# Redesigning a minibinder for a Streptomyces lactose phosphotransferase system repressor

The target is the lactose phosphotransferase system repressor from an unclassified Streptomyces, possibly just one domain of it.

Target sequence: MPRAQRTPGRGLPCEERRELIAGTVRTKGRVRVADLVRELGVSRMTIHRDLQHLDARGLVRRIRSGADSVDPVGPPDPVGPVDPTASTAPAA

Starting minibinder: PPPVSEEELRRIYERMVEVIERRLVKDNEELQEELRRARRKAWKDEEFREFARENYSYWLEVIRKPRRRNIRNIYYQFLDIVEEIEEEEEEEEQ

The predicted pose of the binder on its target:
């Protein structure tokens, strides 16, 4: 439950929304784009941008139709054509 | 900075699709067909064109320094958006 005192009808600030998404992924393990659209009241395109940003920072793992937690517990989505991202590291 | 024209935006989008084809799906005909269908359908959608206008600078960064993780994530994004468009069309029929 957000503790924001007043939320304007324009939706959440971008940074706050991204924090909520990352927290939801951690709590639930997996989220779908459609669920985030419904719960947050923003467009699907906004959610796609948010997941891209969070994945780039390593806060979630992008999968088809959503995102997983970065915990190693969940299996990868079987759809992808490439190997799971085994670690070819960030630049060393 | 001057705004990117719709023609230039489309060219950037098409270059990104070409990178996806070459790096991720060149050996898989099913996925190539799926990507080509997504390419045609996504560009007709107004919300997708707005998304592209907001995202093309990131696509250019990925094109210049391609990394498999980033290319794959953009690929998933394109496929998911097309599926969402198709789901909206199906809901209108119900």
């Amino acid at each position: 439950m957000p503790r924001a005192q007043r939320t304007p009808g324009r939706g959440l600030p971008c940074e706050e929304r991204r924090e909520l998404i990352a927290g939801t992924v951690r709590t639930k393990g997996r989220v779908r784009v459609a669920d985030l659209v419904r719960e947050l009241g923003v467009s699907r395109m906004t959610i796609h941008r948010d997941l891209q940003h969070l994945d780039a920072r390593g806060l979630v793992r992008r999968i088809r139709s959503g995102a997983d937690s970065v915990d190693p517990v969940g299996p990868p989505d079987p759809v992808g054509p490439v190997d799971p991202t085994a670690s070819t590291a960030p630049a060393a | 900075p001057p705004p990117v024209s719709e023609e230039e935006l489309r060219r950037i989008y098409e270059r990104m699709v070409e990178v996806i084809e070459r790096r991720l799906v060149k050996d898989n005909e099913e996925l190539q067909e799926e990507l080509r269908r997504a390419r045609r359908k996504a560009w007709k959608d107004e919300e997708f064109r707005e998304f592209a206008r907001e995202n093309y600078s990131y696509w250019l960064e990925v094109i210049r320094k391609p990394r498999r993780r980033n290319i794959r994530n953009i690929y998933y994004q394109f496929l998911d958006i097309v599926e969402e468009i198709e789901e909206e069309e199906e809901e209108e029929e119900q």

All structures and outcomes here are computed, and none is measured in an experiment.

## N55D

Binder N55, on helix 3, only grazes target R49 and Q52. Judged against the starting design, the N55D variant's predicted hold on the target is looser.

Aspartate grazes the same residues and forms no salt bridge with the arginine, while binder D80 picks up packing against target H48. These contacts don't explain the loss, and the starting sequence remains the working design.

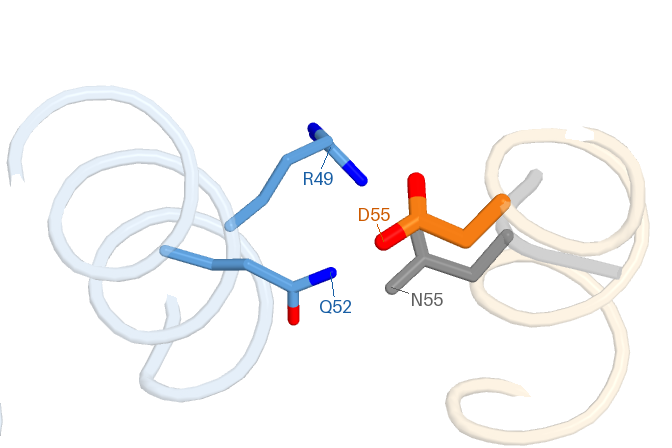
N55D beside target R49 and Q52, with the old side chain in gray, the new one in orange and target residues in blue. In every panel, a dashed line is a polar contact in that particular model; some don't hold up in repeat predictions, and the text doesn't count them.

## F51Q

Also on helix 3, binder F51 lies against target M45, H48 and R49. F51Q: a much worse binder, by prediction.

The variant has no reliable modelled pose and is dropped. A flexible, polar glutamine is probably a poor substitute for a broad ring that can cover methionine, histidine and the stem of an arginine at once.

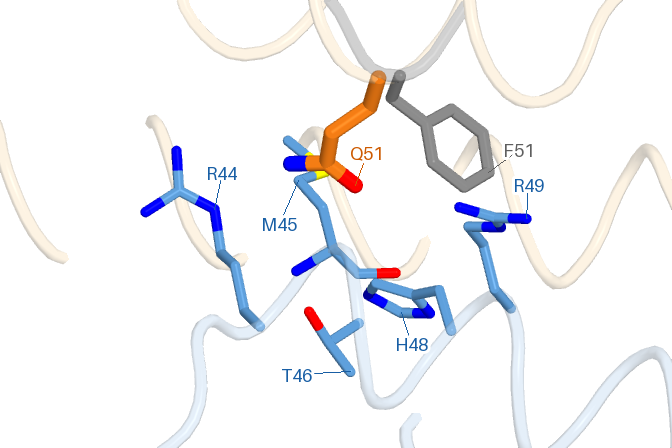
F51Q laid onto the earlier design's pose, with target R44, M45, T46, H48 and R49.

## I81L

From helix 4, binder I81 presses against target M45 and H48. Scoring I81L suggests far poorer binding to the target.

No convincing complex emerges, so isoleucine stays. Leucine is equally large and similarly hydrophobic but branches farther from the backbone, which hints that this spot demands a particular shape.

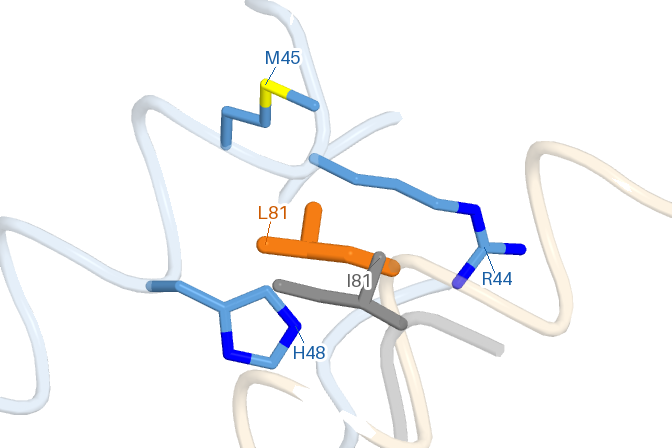
I81L near target R44, M45 and H48.

## E83R

Binder E83, on helix 4, forms a salt bridge with target R64. What E83R is predicted to do to binding is weaken it severely.

The variant cannot be placed on the target with any certainty. The likely trouble is a new positive charge facing the target's own arginine. The working design keeps E83.

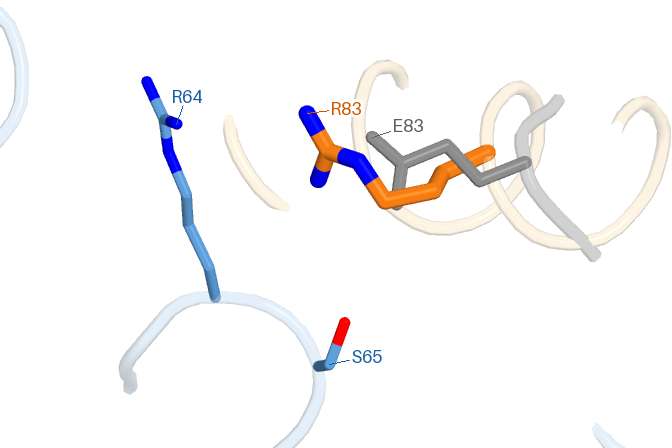
E83R next to target R64 and S65.

## Y76L

Binder Y76, on helix 4, rests on target I63 and R64, where a strand runs into a loop. Judged against the working design, the Y76L variant's modelled hold is firmer.

Leucine keeps both contacts and adds target R62. Binder R69 and R72 gain hydrogen bonds to the backbone of target D55 and R62, respectively, and binder L24 meets target P84, while binder N73 stops packing against target R62. The smaller side chain may let the helix settle against the strand in this sequence. Y76L joins the working design.

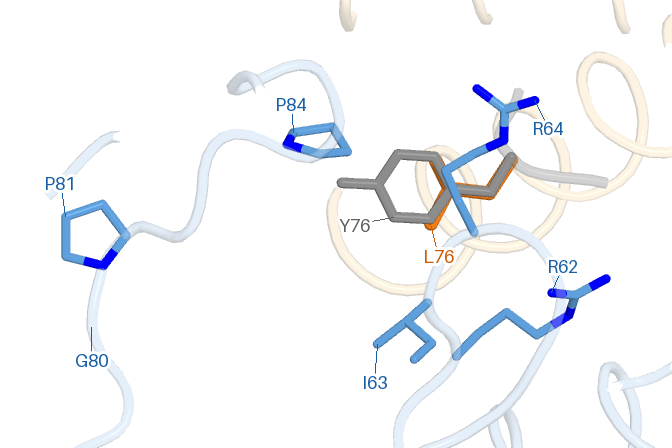
Y76L with target R62, I63, R64, G80, P81 and P84.

## E84D

Binder E84, on helix 4, packs against target R44 and H48, making a salt bridge to the first and a hydrogen bond to the second. E84D: a far worse binder, as computed.

There is no trustworthy pose, and the replacement is discarded. Aspartate preserves the charge but is one carbon shorter, so reach may be what counts here.

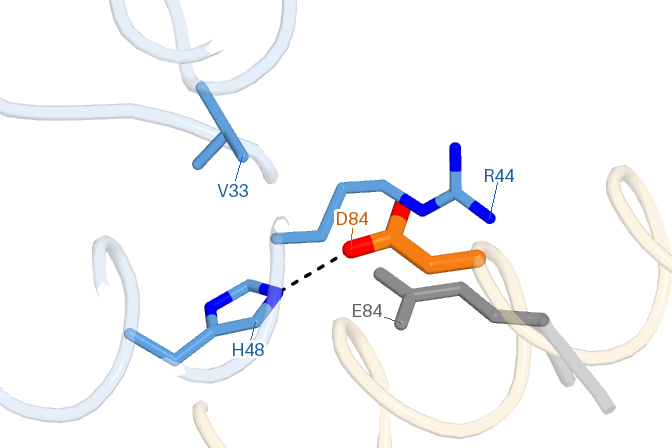
E84D near target V33, R44 and H48.

## L24Y

Binder L24, on helix 1, touches P84 in the target's proline-rich tail. Scoring L24Y suggests better binding to the target.

Yet the tyrosine makes no consistent contact with the target, so the interface offers no explanation. An effect within the binder's own fold is possible. L24Y is carried forward alongside Y76L.

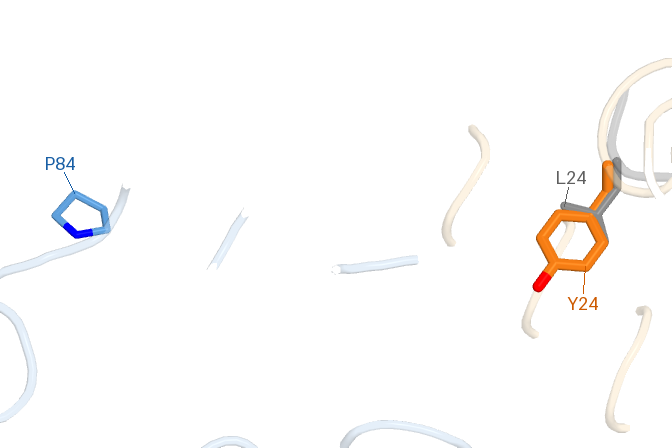
L24Y and target P84.

## Q77T

Binder Q77, on helix 4, hydrogen-bonds to target Q52 and the backbone of target H48. What Q77T does to predicted binding is strengthen it.

Threonine gives up both bonds and packs against H48 instead. A salt bridge between binder E47 and target R44 also disappears. A compact side chain with a methyl group may fit beside the histidine well enough to outweigh those losses. The working design takes on Q77T.

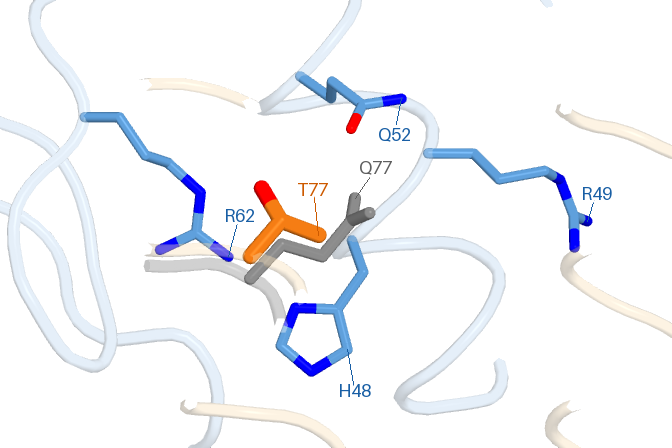
Q77T among target H48, R49, Q52 and R62.

## T77N

The new binder T77 has target H48 as its packing partner. Against the working design, the T77N variant's hold is expected to be looser.

Asparagine still packs there, and adds hydrogen bonds to the H48 backbone and to target Q52 and R62. Both amides tried here therefore make more hydrogen bonds than threonine and fare worse, perhaps because those bonds don't repay the cost of stripping water from an amide. Threonine stays.

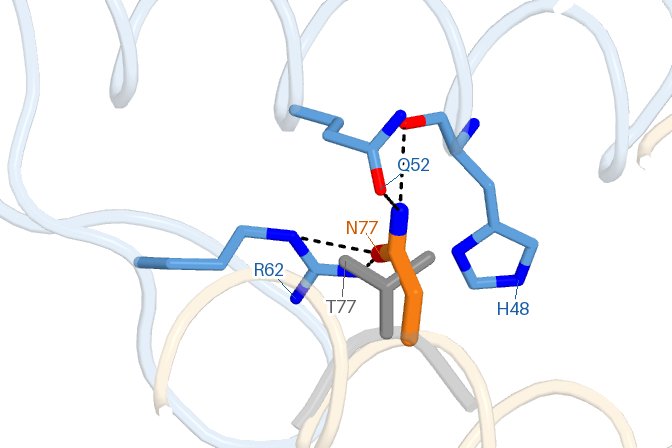
T77N with target H48, Q52 and R62.

## E83A

Binder E83 still pairs with target R64 through a salt bridge. E83A: essentially no change in predicted binding.

Alanine hardly reaches R64, so the bridge appears dispensable, possibly because binder D80 also engages that arginine. This suggests that the earlier E83R variant suffered mainly from the arginine it added. The working design is unchanged.

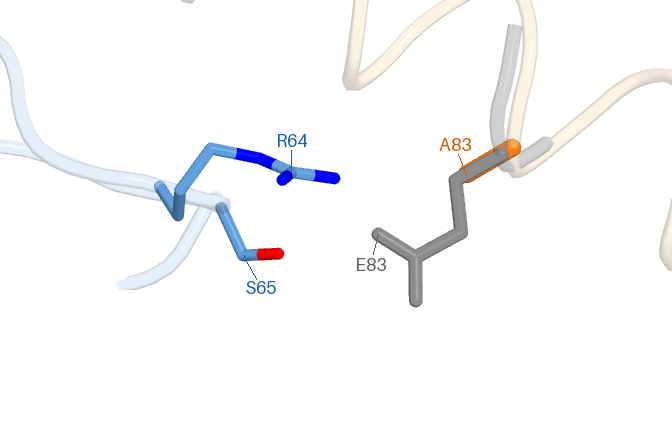
E83A beside target R64 and S65.

## E84M

In the working design, binder E84 leans on target R44 and H48 and hydrogen-bonds to the histidine. Scoring E84M suggests roughly unchanged binding.

Methionine packs against target R44 and M45, while binder E54 loses its packing against target R49. Since a long, neutral residue is tolerated and the short, acidic aspartate was not, length probably matters more than charge. With no clear gain, E84 stays.

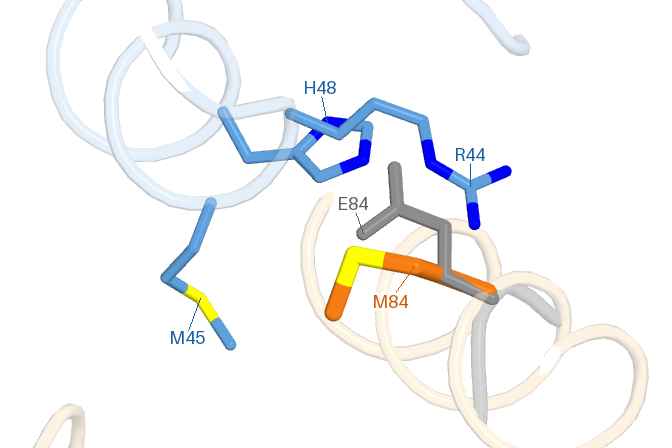
E84M, with the old binder laid onto the new pose, beside target R44, M45 and H48.

## E83M

This replacement swaps binder E83, the salt-bridge partner of target R64, for a long, uncharged side chain. What E83M does to modelled binding is leave it about as is.

Methionine only brushes target R64 and S65, and is not adopted. It seems there is room here for a long residue, which again points to charge as arginine's problem.

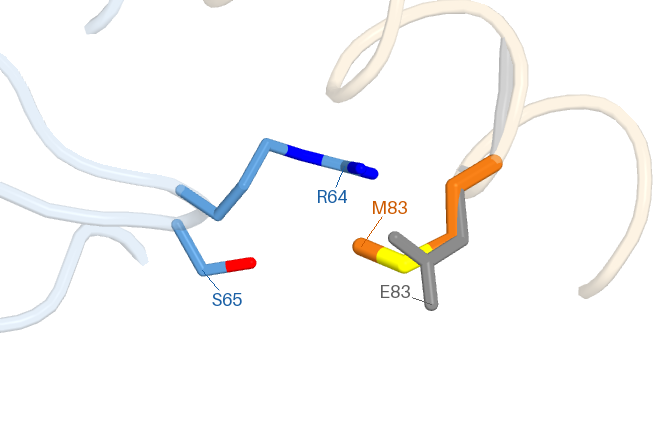
E83M next to target R64 and S65.

## N55E

Binder N55 by now makes a hydrogen bond to target Q52. Judged against the working design, the N55E variant's computed hold is neither clearly firmer nor looser.

Glutamate keeps that bond and packs against target R49, but binder E54 loses its salt bridge to the same arginine, so the changes may cancel. Negative charge alone seems unlikely to explain the N55D result, although that was scored in an earlier design. N55 remains.

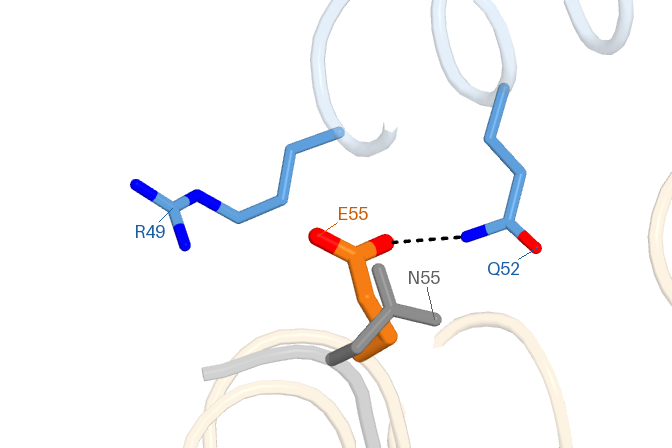
N55E with target R49 and Q52.

## N73S

Binder N73, on helix 4, packs against target Q52 and D55, with hydrogen bonds to D55 and the Q52 backbone. N73S: no appreciable change in predicted binding.

Serine retains only the packing against D55. The lost hydrogen bonds apparently add little overall, perhaps because water serves these polar groups about as well. The working design keeps N73.

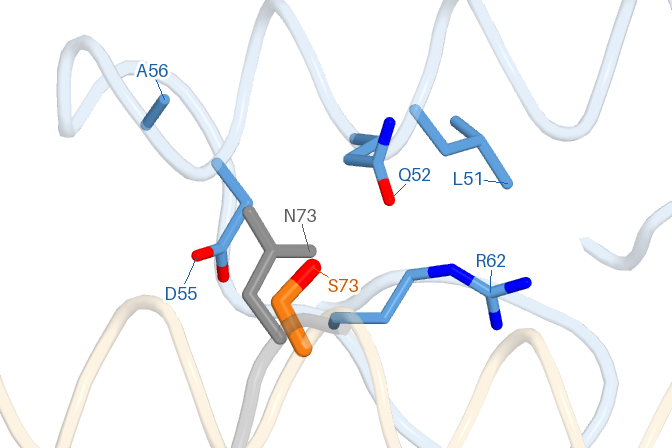
N73S among target L51, Q52, D55, A56 and R62.

## Y58F

Binder Y58, on helix 3, lies across target Q52 and A56. Scoring Y58F suggests binding stays about the same.

Phenylalanine preserves both contacts, so the ring probably does the work and the hydroxyl is optional. Y58 is retained.

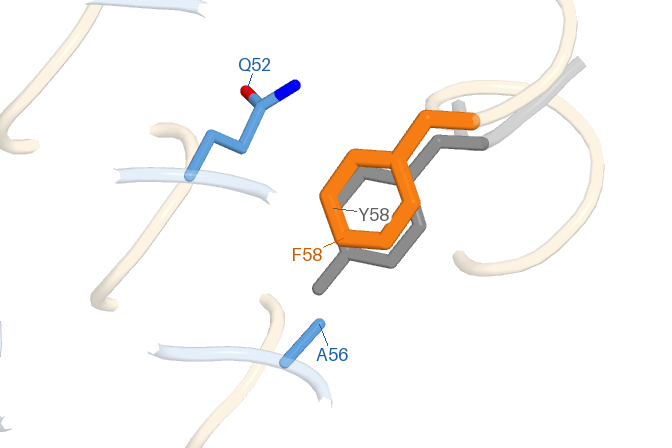
Y58F against target Q52 and A56.

## N70R

Binder N70, on helix 4, is only just in contact with target A56. What N70R is expected to do to binding is leave it much as it is.

The longer arginine finds no lasting partner on the target, consistent with a position at the edge of the interface. The replacement is set aside.

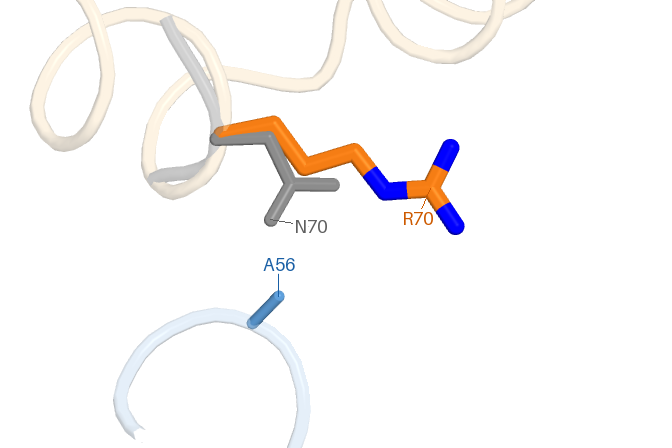
N70R near target A56.

## E54A

Binder E54, on helix 3, both packs against target R49 and forms a salt bridge with it. Compared with the working design, the E54A variant's predicted hold is about equally firm.

Alanine loses the bridge but still touches R49. As at binder position 83, the charge pair seems to be worth little, plausibly because surrounding water weakens it. E54 stays.

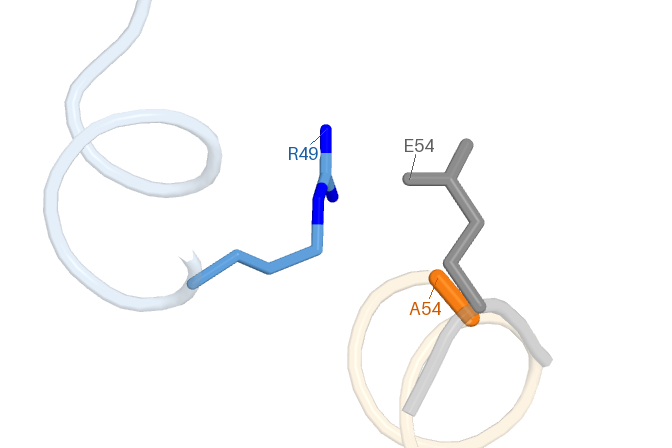
E54A beside target R49.

## L76Y

Binder L76 sits on target R62, I63 and R64, and this replacement restores the original tyrosine. L76Y: little or no change in computed binding.

Tyrosine now touches all three residues too, although binder R72 loses its hydrogen bond to the backbone of target R62. Leucine's earlier advantage does not reappear, so it may depend on the rest of the binder, which has since gained Y24 and T77. L76 is kept.

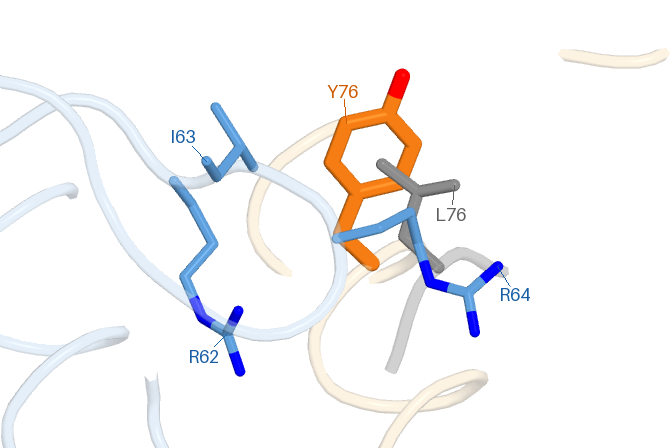
L76Y with target R62, I63 and R64.

## What this target wants from a binder

The best design carries L24Y, Y76L and Q77T. It has a confidently modelled interface and is predicted to bind far better than the starting design.

Final sequence: PPPVSEEELRRIYERMVEVIERRYVKDNEELQEELRRARRKAWKDEEFREFARENYSYWLEVIRKPRRRNIRNIYLTFLDIVEEIEEEEEEEEQ

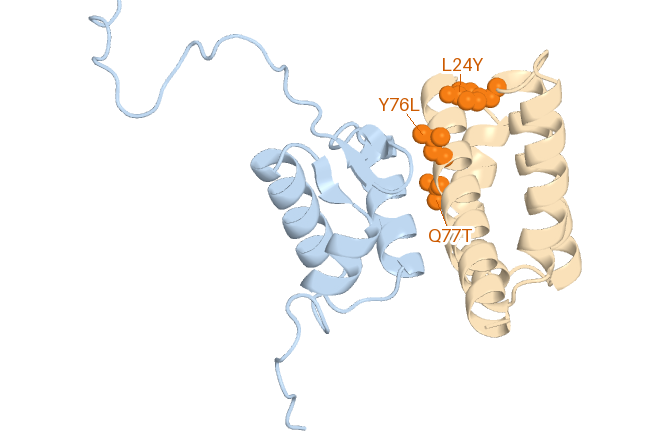
The final complex, with the target in pale blue, the binder in pale orange and side chains that differ from the start as orange spheres.

The predictions favor close packing by binder helices 3 and 4 around target M45 and H48. That means an aromatic ring at binder position 51, isoleucine at 81, compact threonine at 77 and a long side chain, glutamate or methionine, at 84. Tyrosine is favored over leucine at binder position 24, for reasons the contacts don't reveal.

Around that core, the predictions accept leucine or tyrosine at binder position 76, against target R62 to R64, and either tyrosine or phenylalanine at 58. Binder D80 bridges target R62 and R64, and binder R69 pairs with target D55, but neither is replaced here, so their importance is untested. Binder positions 54, 70, 73 and 83 can each lose their polar side chain to a different residue at little predicted cost.

The largest predicted penalties come from glutamine at binder position 51, leucine at 81, aspartate at 84 and arginine at 83, facing target R64. Aspartate at 55 and amides at 77 are also disfavored. Overall, the predictions favor side chains of fitting shape and reach over additional hydrogen bonds or salt bridges.